# Nanobody changes against a Spiroplasma HMA domain-containing protein

The target is an HMA domain-containing protein from an unclassified Spiroplasma, possibly one domain of it.

Target sequence: MTLVKIHVPELICSSCSMAIEKRLKKIPNIEFQIGIVTRTVKITYDETLVTKEVIFQQIKKAGYDFDEIATEQL

Starting nanobody, numbered sequentially: EVQLVESGGGLVQAGGSLRLSCAASGFTGTIYIATWYRQAPGKEREWVAAINSGGRTIYADSVKGRFTISRDNSKNTVYLQMNSLKPEDTAVYYCNVLILDSSGSLGVYWGQGTQVTVSS

The two are predicted to dock like this:
């Protein structure tokens, strides 16, 4: 499992978080936490199954730019 | 246009085996991730097993050592071999496939579900 943390400057409302959540929920064995106050998303994923690149593409497809803060293998 | 046809469910005694199939059609390219989910009466749908395009597999702890997910890319078909079945495996089993398009988006498709009933 790998944890990645991103900053999403445009994450300002519940509809923004719902759009991101809807796309991430597609991926099996994934956990995520969306912090609207901090405008951050923490994503725990199985790196043997899905790549970080594909996860990031889903967030871009939701319409949001972001910056990677950290990535750590758990 | 994308269609998933699940088959192989049924009634089986505890300790028995079943093989589920999920045949996918109506798309170009390959399945990025295929996943079997199940939903028992009164419970939320839960993840069971997944296989990616490279053949890497992961399993829920409750089925490790008993279930095997596999795929036949020439037939766009995903299988779940279920051995040593227990009454608690009774559920509707759903095939889920993620197809990665050229834009990098994941298309999500679900089968209709197939009933598995394990009697004691």
């Amino acid at each position: 499992m790998t944890l990645v943390k991103i900053h999403v400057p445009e994450l300002i409302c519940s509809s923004c978080s719902m759009a991101i959540e809807k796309r991430l929920k597609k991926i099996p064995n994934i956990e995520f936490q969306i912090g609207i106050v901090t405008r951050t998303v923490k994503i725990t994923y199985d790196e043997t199954l899905v790549t970080k690149e594909v996860i990031f593409q889903q967030i871009k497809k939701a319409g949001y730019d972001f910056d990677e803060i950290a990535t750590e293998q758990l | 246009e994308v269609q998933l046809v699940e088959s192989g469910g049924g009634l089986v005694q505890a300790g028995g085996s079943l093989r589920l199939s999920c045949a996918a059609s109506g798309f170009t390219g390959t399945i990025y991730i295929a996943t079997w989910y199940r939903q028992a009466p009164g419970k939320e749908r839960e993840w069971v097993a997944a296989i990616n395009s490279g053949g890497r597999t992961i399993y829920a702890d409750s089925v490790k050592g008993r279930f095997t997910i596999s795929r036949d890319n020439s037939k766009n078909t995903v299988y779940l071999q279920m051995n040593s079945l227990k009454p608690e495996d009774t559920a509707v089993y759903y095939c889920n496939v993620l197809i990665l398009d050229s834009s990098g988006s994941l298309g999500v498709y679900w089968g209709q579900g197939t009933q598995v009933t394990v009697s004691s």

All structures and binding effects here were computed, and none was measured.

## Trial 1: I33->F and N96->D

The binder's I33, in CDR1, lay against target P28 and L49, while N96 in CDR3 had no steady contact. The predicted interaction suffered badly with I33->F and N96->D, so the starting nanobody remained the working design. The variant could not be placed reliably. Either ring crowding or the new charge may have been responsible.

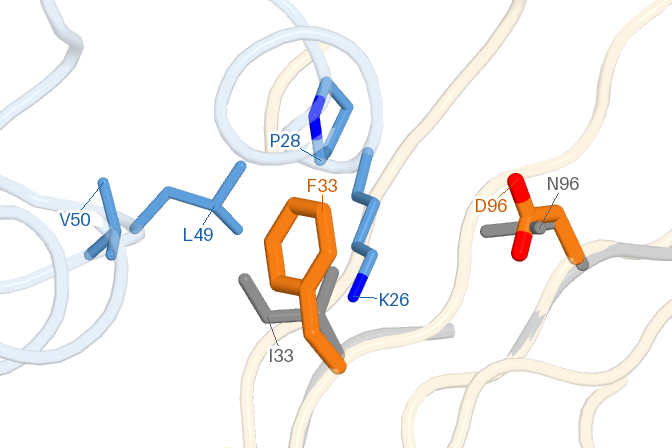
I33->F and N96->D near target K26, P28 and L49, with old side chains gray, new ones orange and target residues blue. Throughout, dashed lines are the polar contacts of just the one model drawn; the text counts only contacts that most of the models share.

## Trial 2: Y32->F

Y32 in CDR1 rested on target V54. Variant Y32->F behaved as a severely compromised binder in the prediction and was dropped. Its pose was uncertain. Only the hydroxyl had been removed, suggesting a polar role that the V54 contact did not explain.

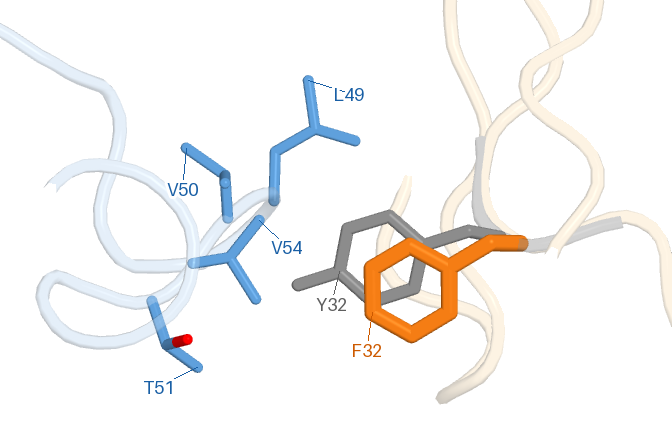
Y32->F beside target V50, T51 and V54.

## Trial 3: I33->V

This change shortened the side chain touching target P28 and L49. After I33->V, the binder showed a large loss in predicted affinity, and isoleucine stayed. No dependable pose emerged. Valine, one carbon smaller, may have underfilled this nonpolar patch.

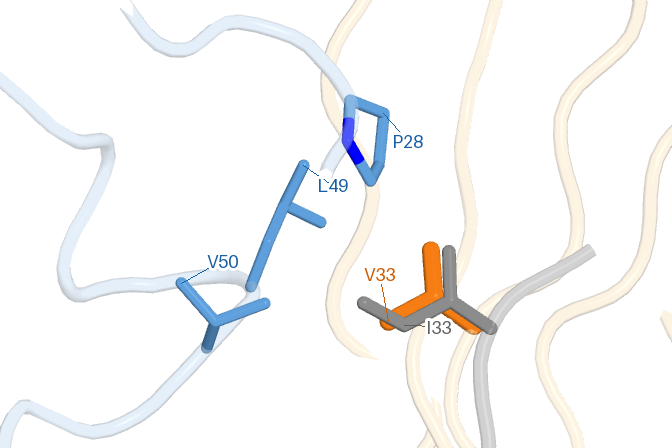
I33->V beside target P28, L49 and V50.

## Trial 4: G54->D

The binder's G54, in CDR2, had no steady target contact. Here G54->D raised predicted binding, and the variant became the working design.

The aspartate made no steady contact either. Elsewhere, binder I58 gained target T48, while binder W47 lost target N29 and binder L106 lost target V54. These shifts did not explain the gain, which may have come from loop shape or overall charge.

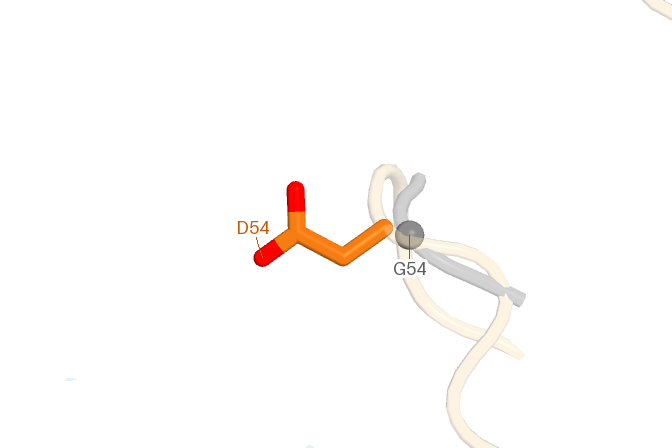
G54->D, with no target residue close enough to be drawn.

## Trial 5: Y32->L and L106->I

Y32 now touched target V50 and V54 and hydrogen-bonded to the target's T51 backbone. L106 in CDR3 lay against target I27 and Q58, its backbone bonded to target K26. With Y32->L and L106->I, the modelled interaction suffered greatly, and both were discarded.

The binding position was unresolved. Leucine lacks tyrosine's ring and hydroxyl, and isoleucine branches closer to the backbone than leucine, so either change could have spoiled the fit.

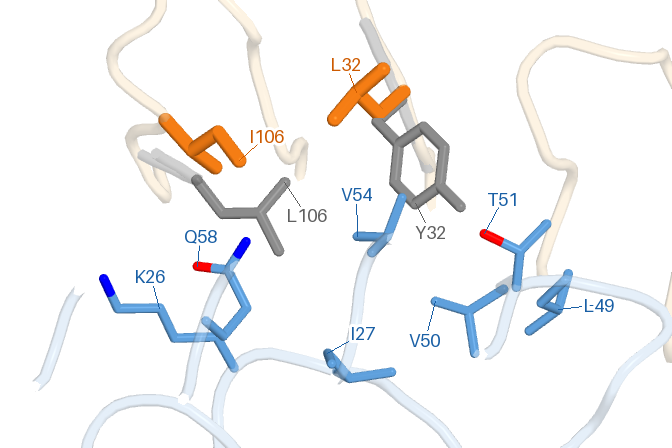
Y32->L and L106->I among target K26, I27, V50, T51, V54 and Q58.

## Trial 6: S105->A

S105 in CDR3 only grazed target Q58 and K61. Variant S105->A was predicted to bind about as well as the working design and was not adopted. Alanine brushed K61, and binder W47 regained target N29. The serine hydroxyl apparently contributed little.

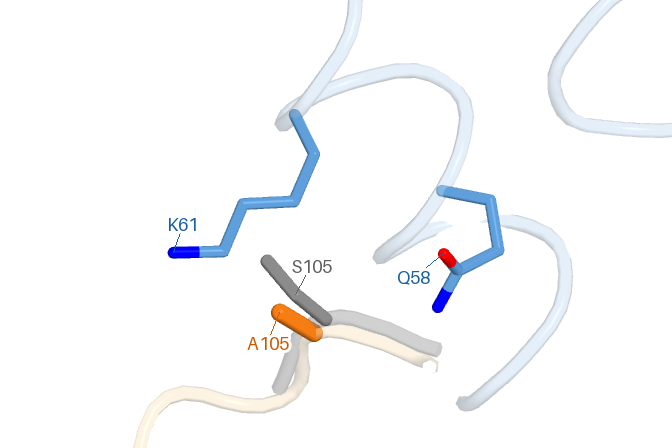
S105->A beside target Q58 and K61.

## Trial 7: V108->P

V108 in CDR3 leaned on target K26. After V108->P, predicted affinity fell far below that of the working design, and valine was retained. No reliable complex emerged. Proline restricts the backbone and removes its amide hydrogen, which may have distorted the loop facing K26.

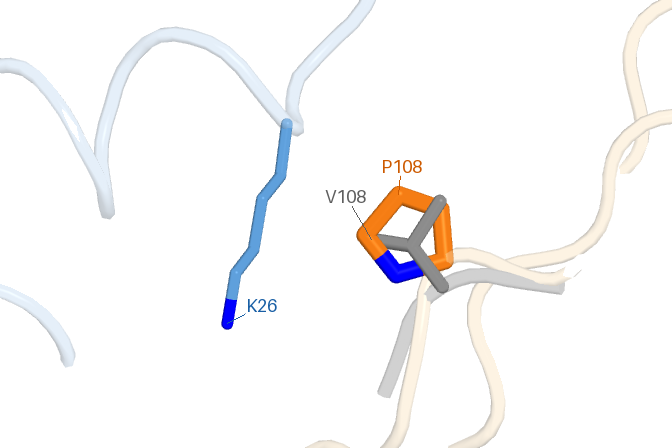
V108->P beside target K26.

## Trial 8: N52->L

N52 in CDR2 hydrogen-bonded to the backbone of target T48 and L49 and also rested on L49. Here N52->L sharply lowered predicted binding and was set aside. The pose was uncertain. Leucine is similar in size, but its side chain cannot form hydrogen bonds, so polar pairing probably mattered more than bulk.

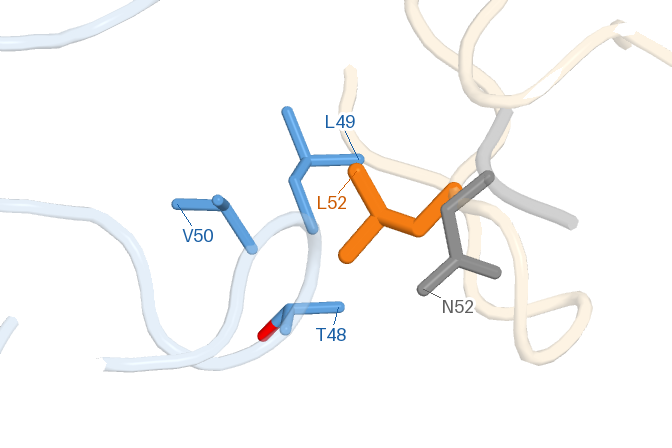
N52->L beside target T48, L49 and V50.

## Trial 9: Y32->M and I51->M

Y32 met target V50, T51 and V54, whereas I51 in CDR2 scarcely reached target L49. The computed interaction suffered heavily with Y32->M and I51->M, and neither was kept. No trustworthy pose was found. Flexible methionine may have been a poor substitute for the tyrosine ring, though I51->M could also have unsettled CDR2.

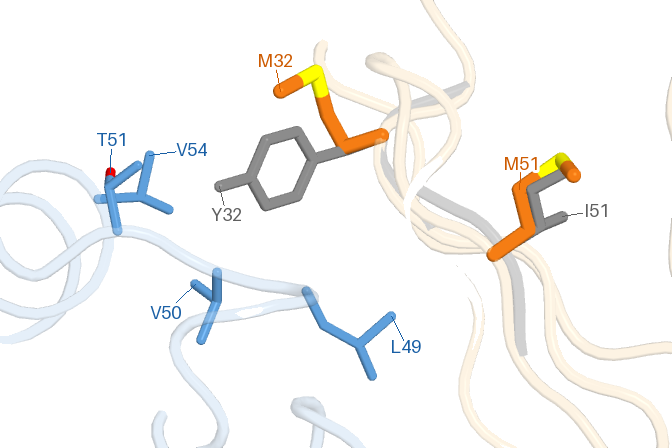
Y32->M and I51->M near target L49, V50, T51 and V54.

## Trial 10: S105->P

The binder's S105 sat at the fringe of target Q58 and K61. Variant S105->P was modelled as a much weaker binder and was dropped. It could not be positioned with confidence. Since alanine had been tolerated, the likely problem was proline's constraint on the backbone next to binder L106.

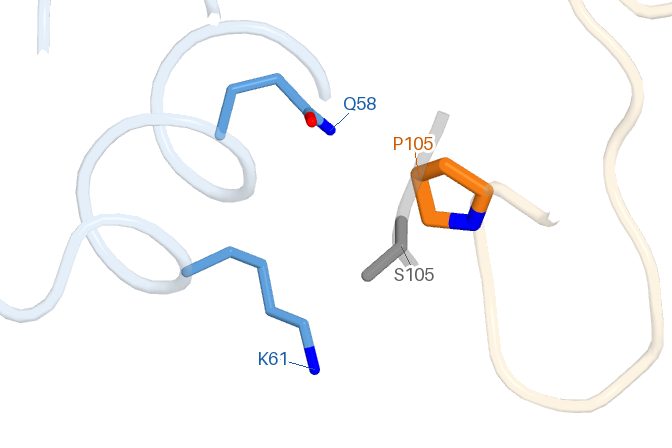
S105->P beside target Q58 and K61.

## Trial 11: I33->L

This change exchanged the isoleucine on target P28 and L49 for its isomer. After I33->L, the binder showed a large loss in expected affinity, and the working design stood. The pose was again doubtful. Together with the valine result, this suggested that the site needed isoleucine's shape as well as its size.

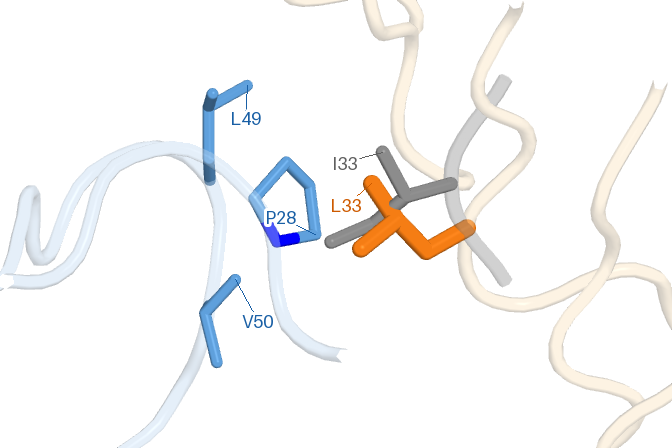
I33->L beside target P28, L49 and V50.

## Trial 12: N52->K

The binder's N52 engaged the backbone of target T48 and L49. Here N52->K greatly lowered computed binding, so asparagine remained. No credible pose emerged. Although target D46 and E47 were nearby, lysine, like leucine, probably could not reproduce the short amide's hydrogen bonds.

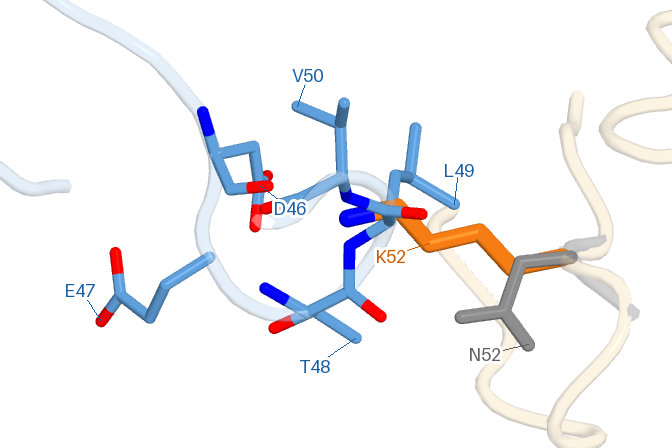
N52->K near target D46, E47, T48 and L49.

## Trial 13: I58->S

I58 in CDR2 lay across target N29, D46, T48 and L49. The predicted interaction benefited from I58->S, which joined G54->D in the working design.

Serine hydrogen-bonded to D46 and still touched L49. Binder T35 gained target P28 and binder W47 regained target N29, while binder Y32 lost its bond to target T51 and binder L98 lost target I27. A small hydroxyl-bearing side chain probably suited the D46 carboxylate better than a hydrocarbon did, and may have let the nanobody settle differently.

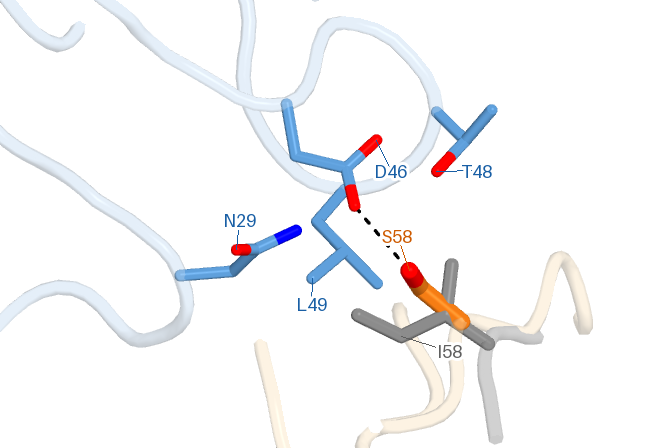
I58->S among target N29, D46, T48 and L49.

## Trial 14: S58->L

The binder's S58 was bonded to target D46 and touched L49. Variant S58->L behaved as a weaker binder in the prediction, and serine was kept.

Leucine lay against target D46, T48 and L49 without the hydrogen bond. Binder T35 and W47 lost their new contacts, and binder Y32 recovered its bond to target T51. This partial reversal supported the inference that a small polar residue was worth more here than broader packing.

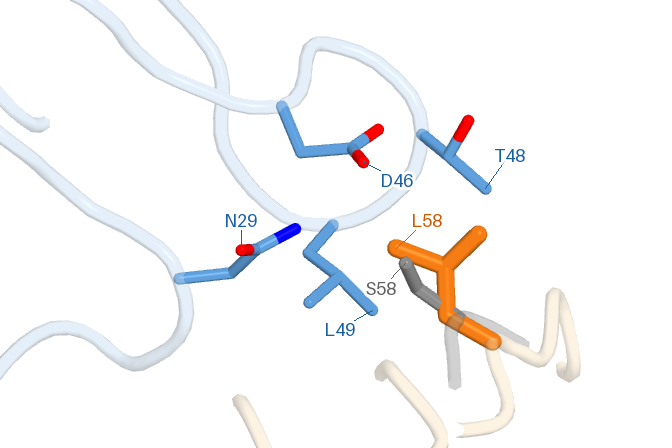
S58->L among target N29, D46, T48 and L49.

## Trial 15: S105->A and G107->D

In CDR3, S105 just reached target K61, and G107 had no steady contact. After S105->A and G107->D, the binder showed a gain in predicted affinity, and both entered the working design.

Alanine now rested against K61, while the aspartate made no steady contact. Its negative charge may have complemented the basic target residues in this region. S105->A alone had been neutral, but on an earlier design, so neither change could be credited separately.

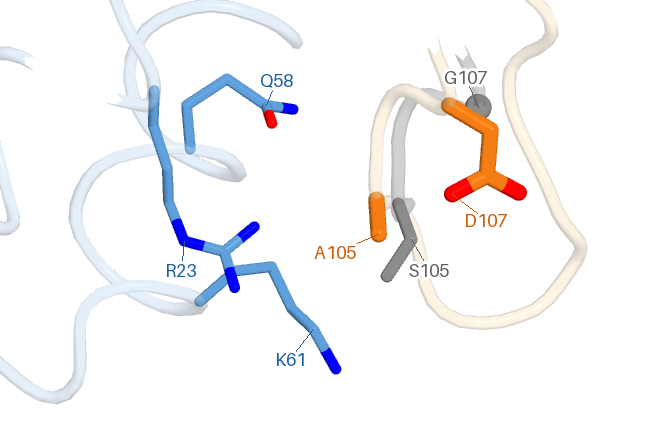
S105->A and G107->D near target R23, Q58 and K61.

## Trial 16: I33->W and T57->K

I33 sat on target P28 and L49, and T57 in CDR2 lightly brushed target T48 and L49. Here I33->W and T57->K steeply lowered predicted binding and were discarded. The complex was poorly defined. Tryptophan may have been too bulky for a site that had accepted no replacement, but the lysine's part was not isolated.

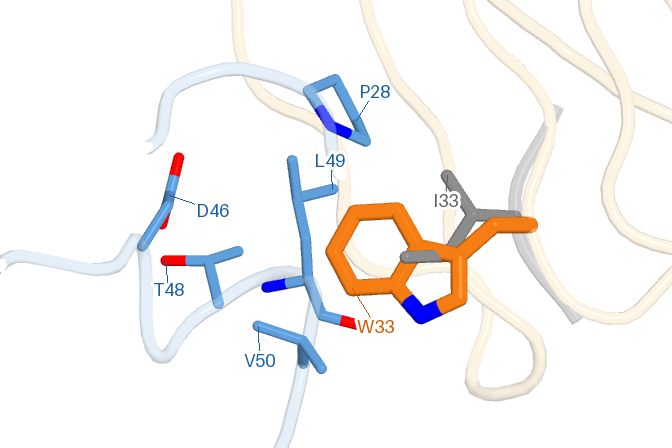
I33->W and T57->K near target P28, D46, T48 and L49.

## The resulting design

The best design came from trial 15 and carried G54->D, I58->S, S105->A and G107->D. It was predicted to bind far better than the starting nanobody, with a confidently modelled interface.

Final sequence: EVQLVESGGGLVQAGGSLRLSCAASGFTGTIYIATWYRQAPGKEREWVAAINSDGRTSYADSVKGRFTISRDNSKNTVYLQMNSLKPEDTAVYYCNVLILDSSGALDVYWGQGTQVTVSS

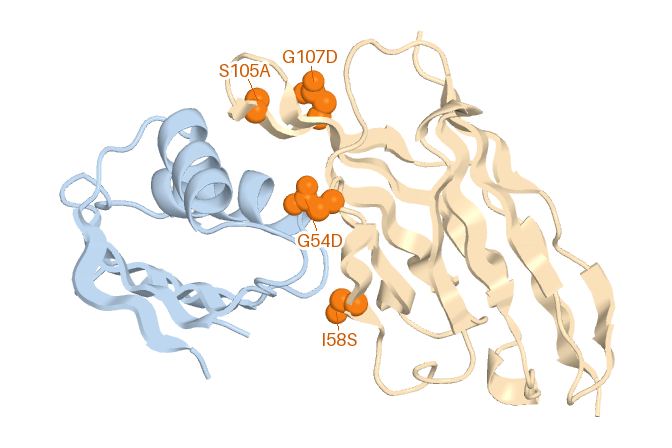
The final complex, with the target pale blue, the binder pale orange and side chains that differ from the start as orange spheres.

## What this target wants from a binder

The predictions favored close nonpolar packing on target P28 and L49, supplied by binder I33 and A50, with T35 also on P28. They favored tyrosine at binder position 32, against target V50 and V54, even without its T51 hydrogen bond.

Along the target's D46 to L49 loop, they favored specific polar partners: binder N52 for the T48 and L49 backbone and a small S58 for D46. Binder R56 also bonded to the T48 backbone, though it was never varied.

In CDR3, binder L98, L106 and V108 packed around target K26, I27 and Q58. The backbones of binder G104 and L106 bonded to target Q58 and K26 respectively, and binder S103 and A105 met target K61. Aspartate was favored at binder position 54, and at 107 together with A105, although neither aspartate made a steady contact.

The predictions argued against even conservative replacements of binder Y32 or I33, against leucine or lysine at 52, against bulky hydrophobic residues at 58, and against proline at 105 or 108.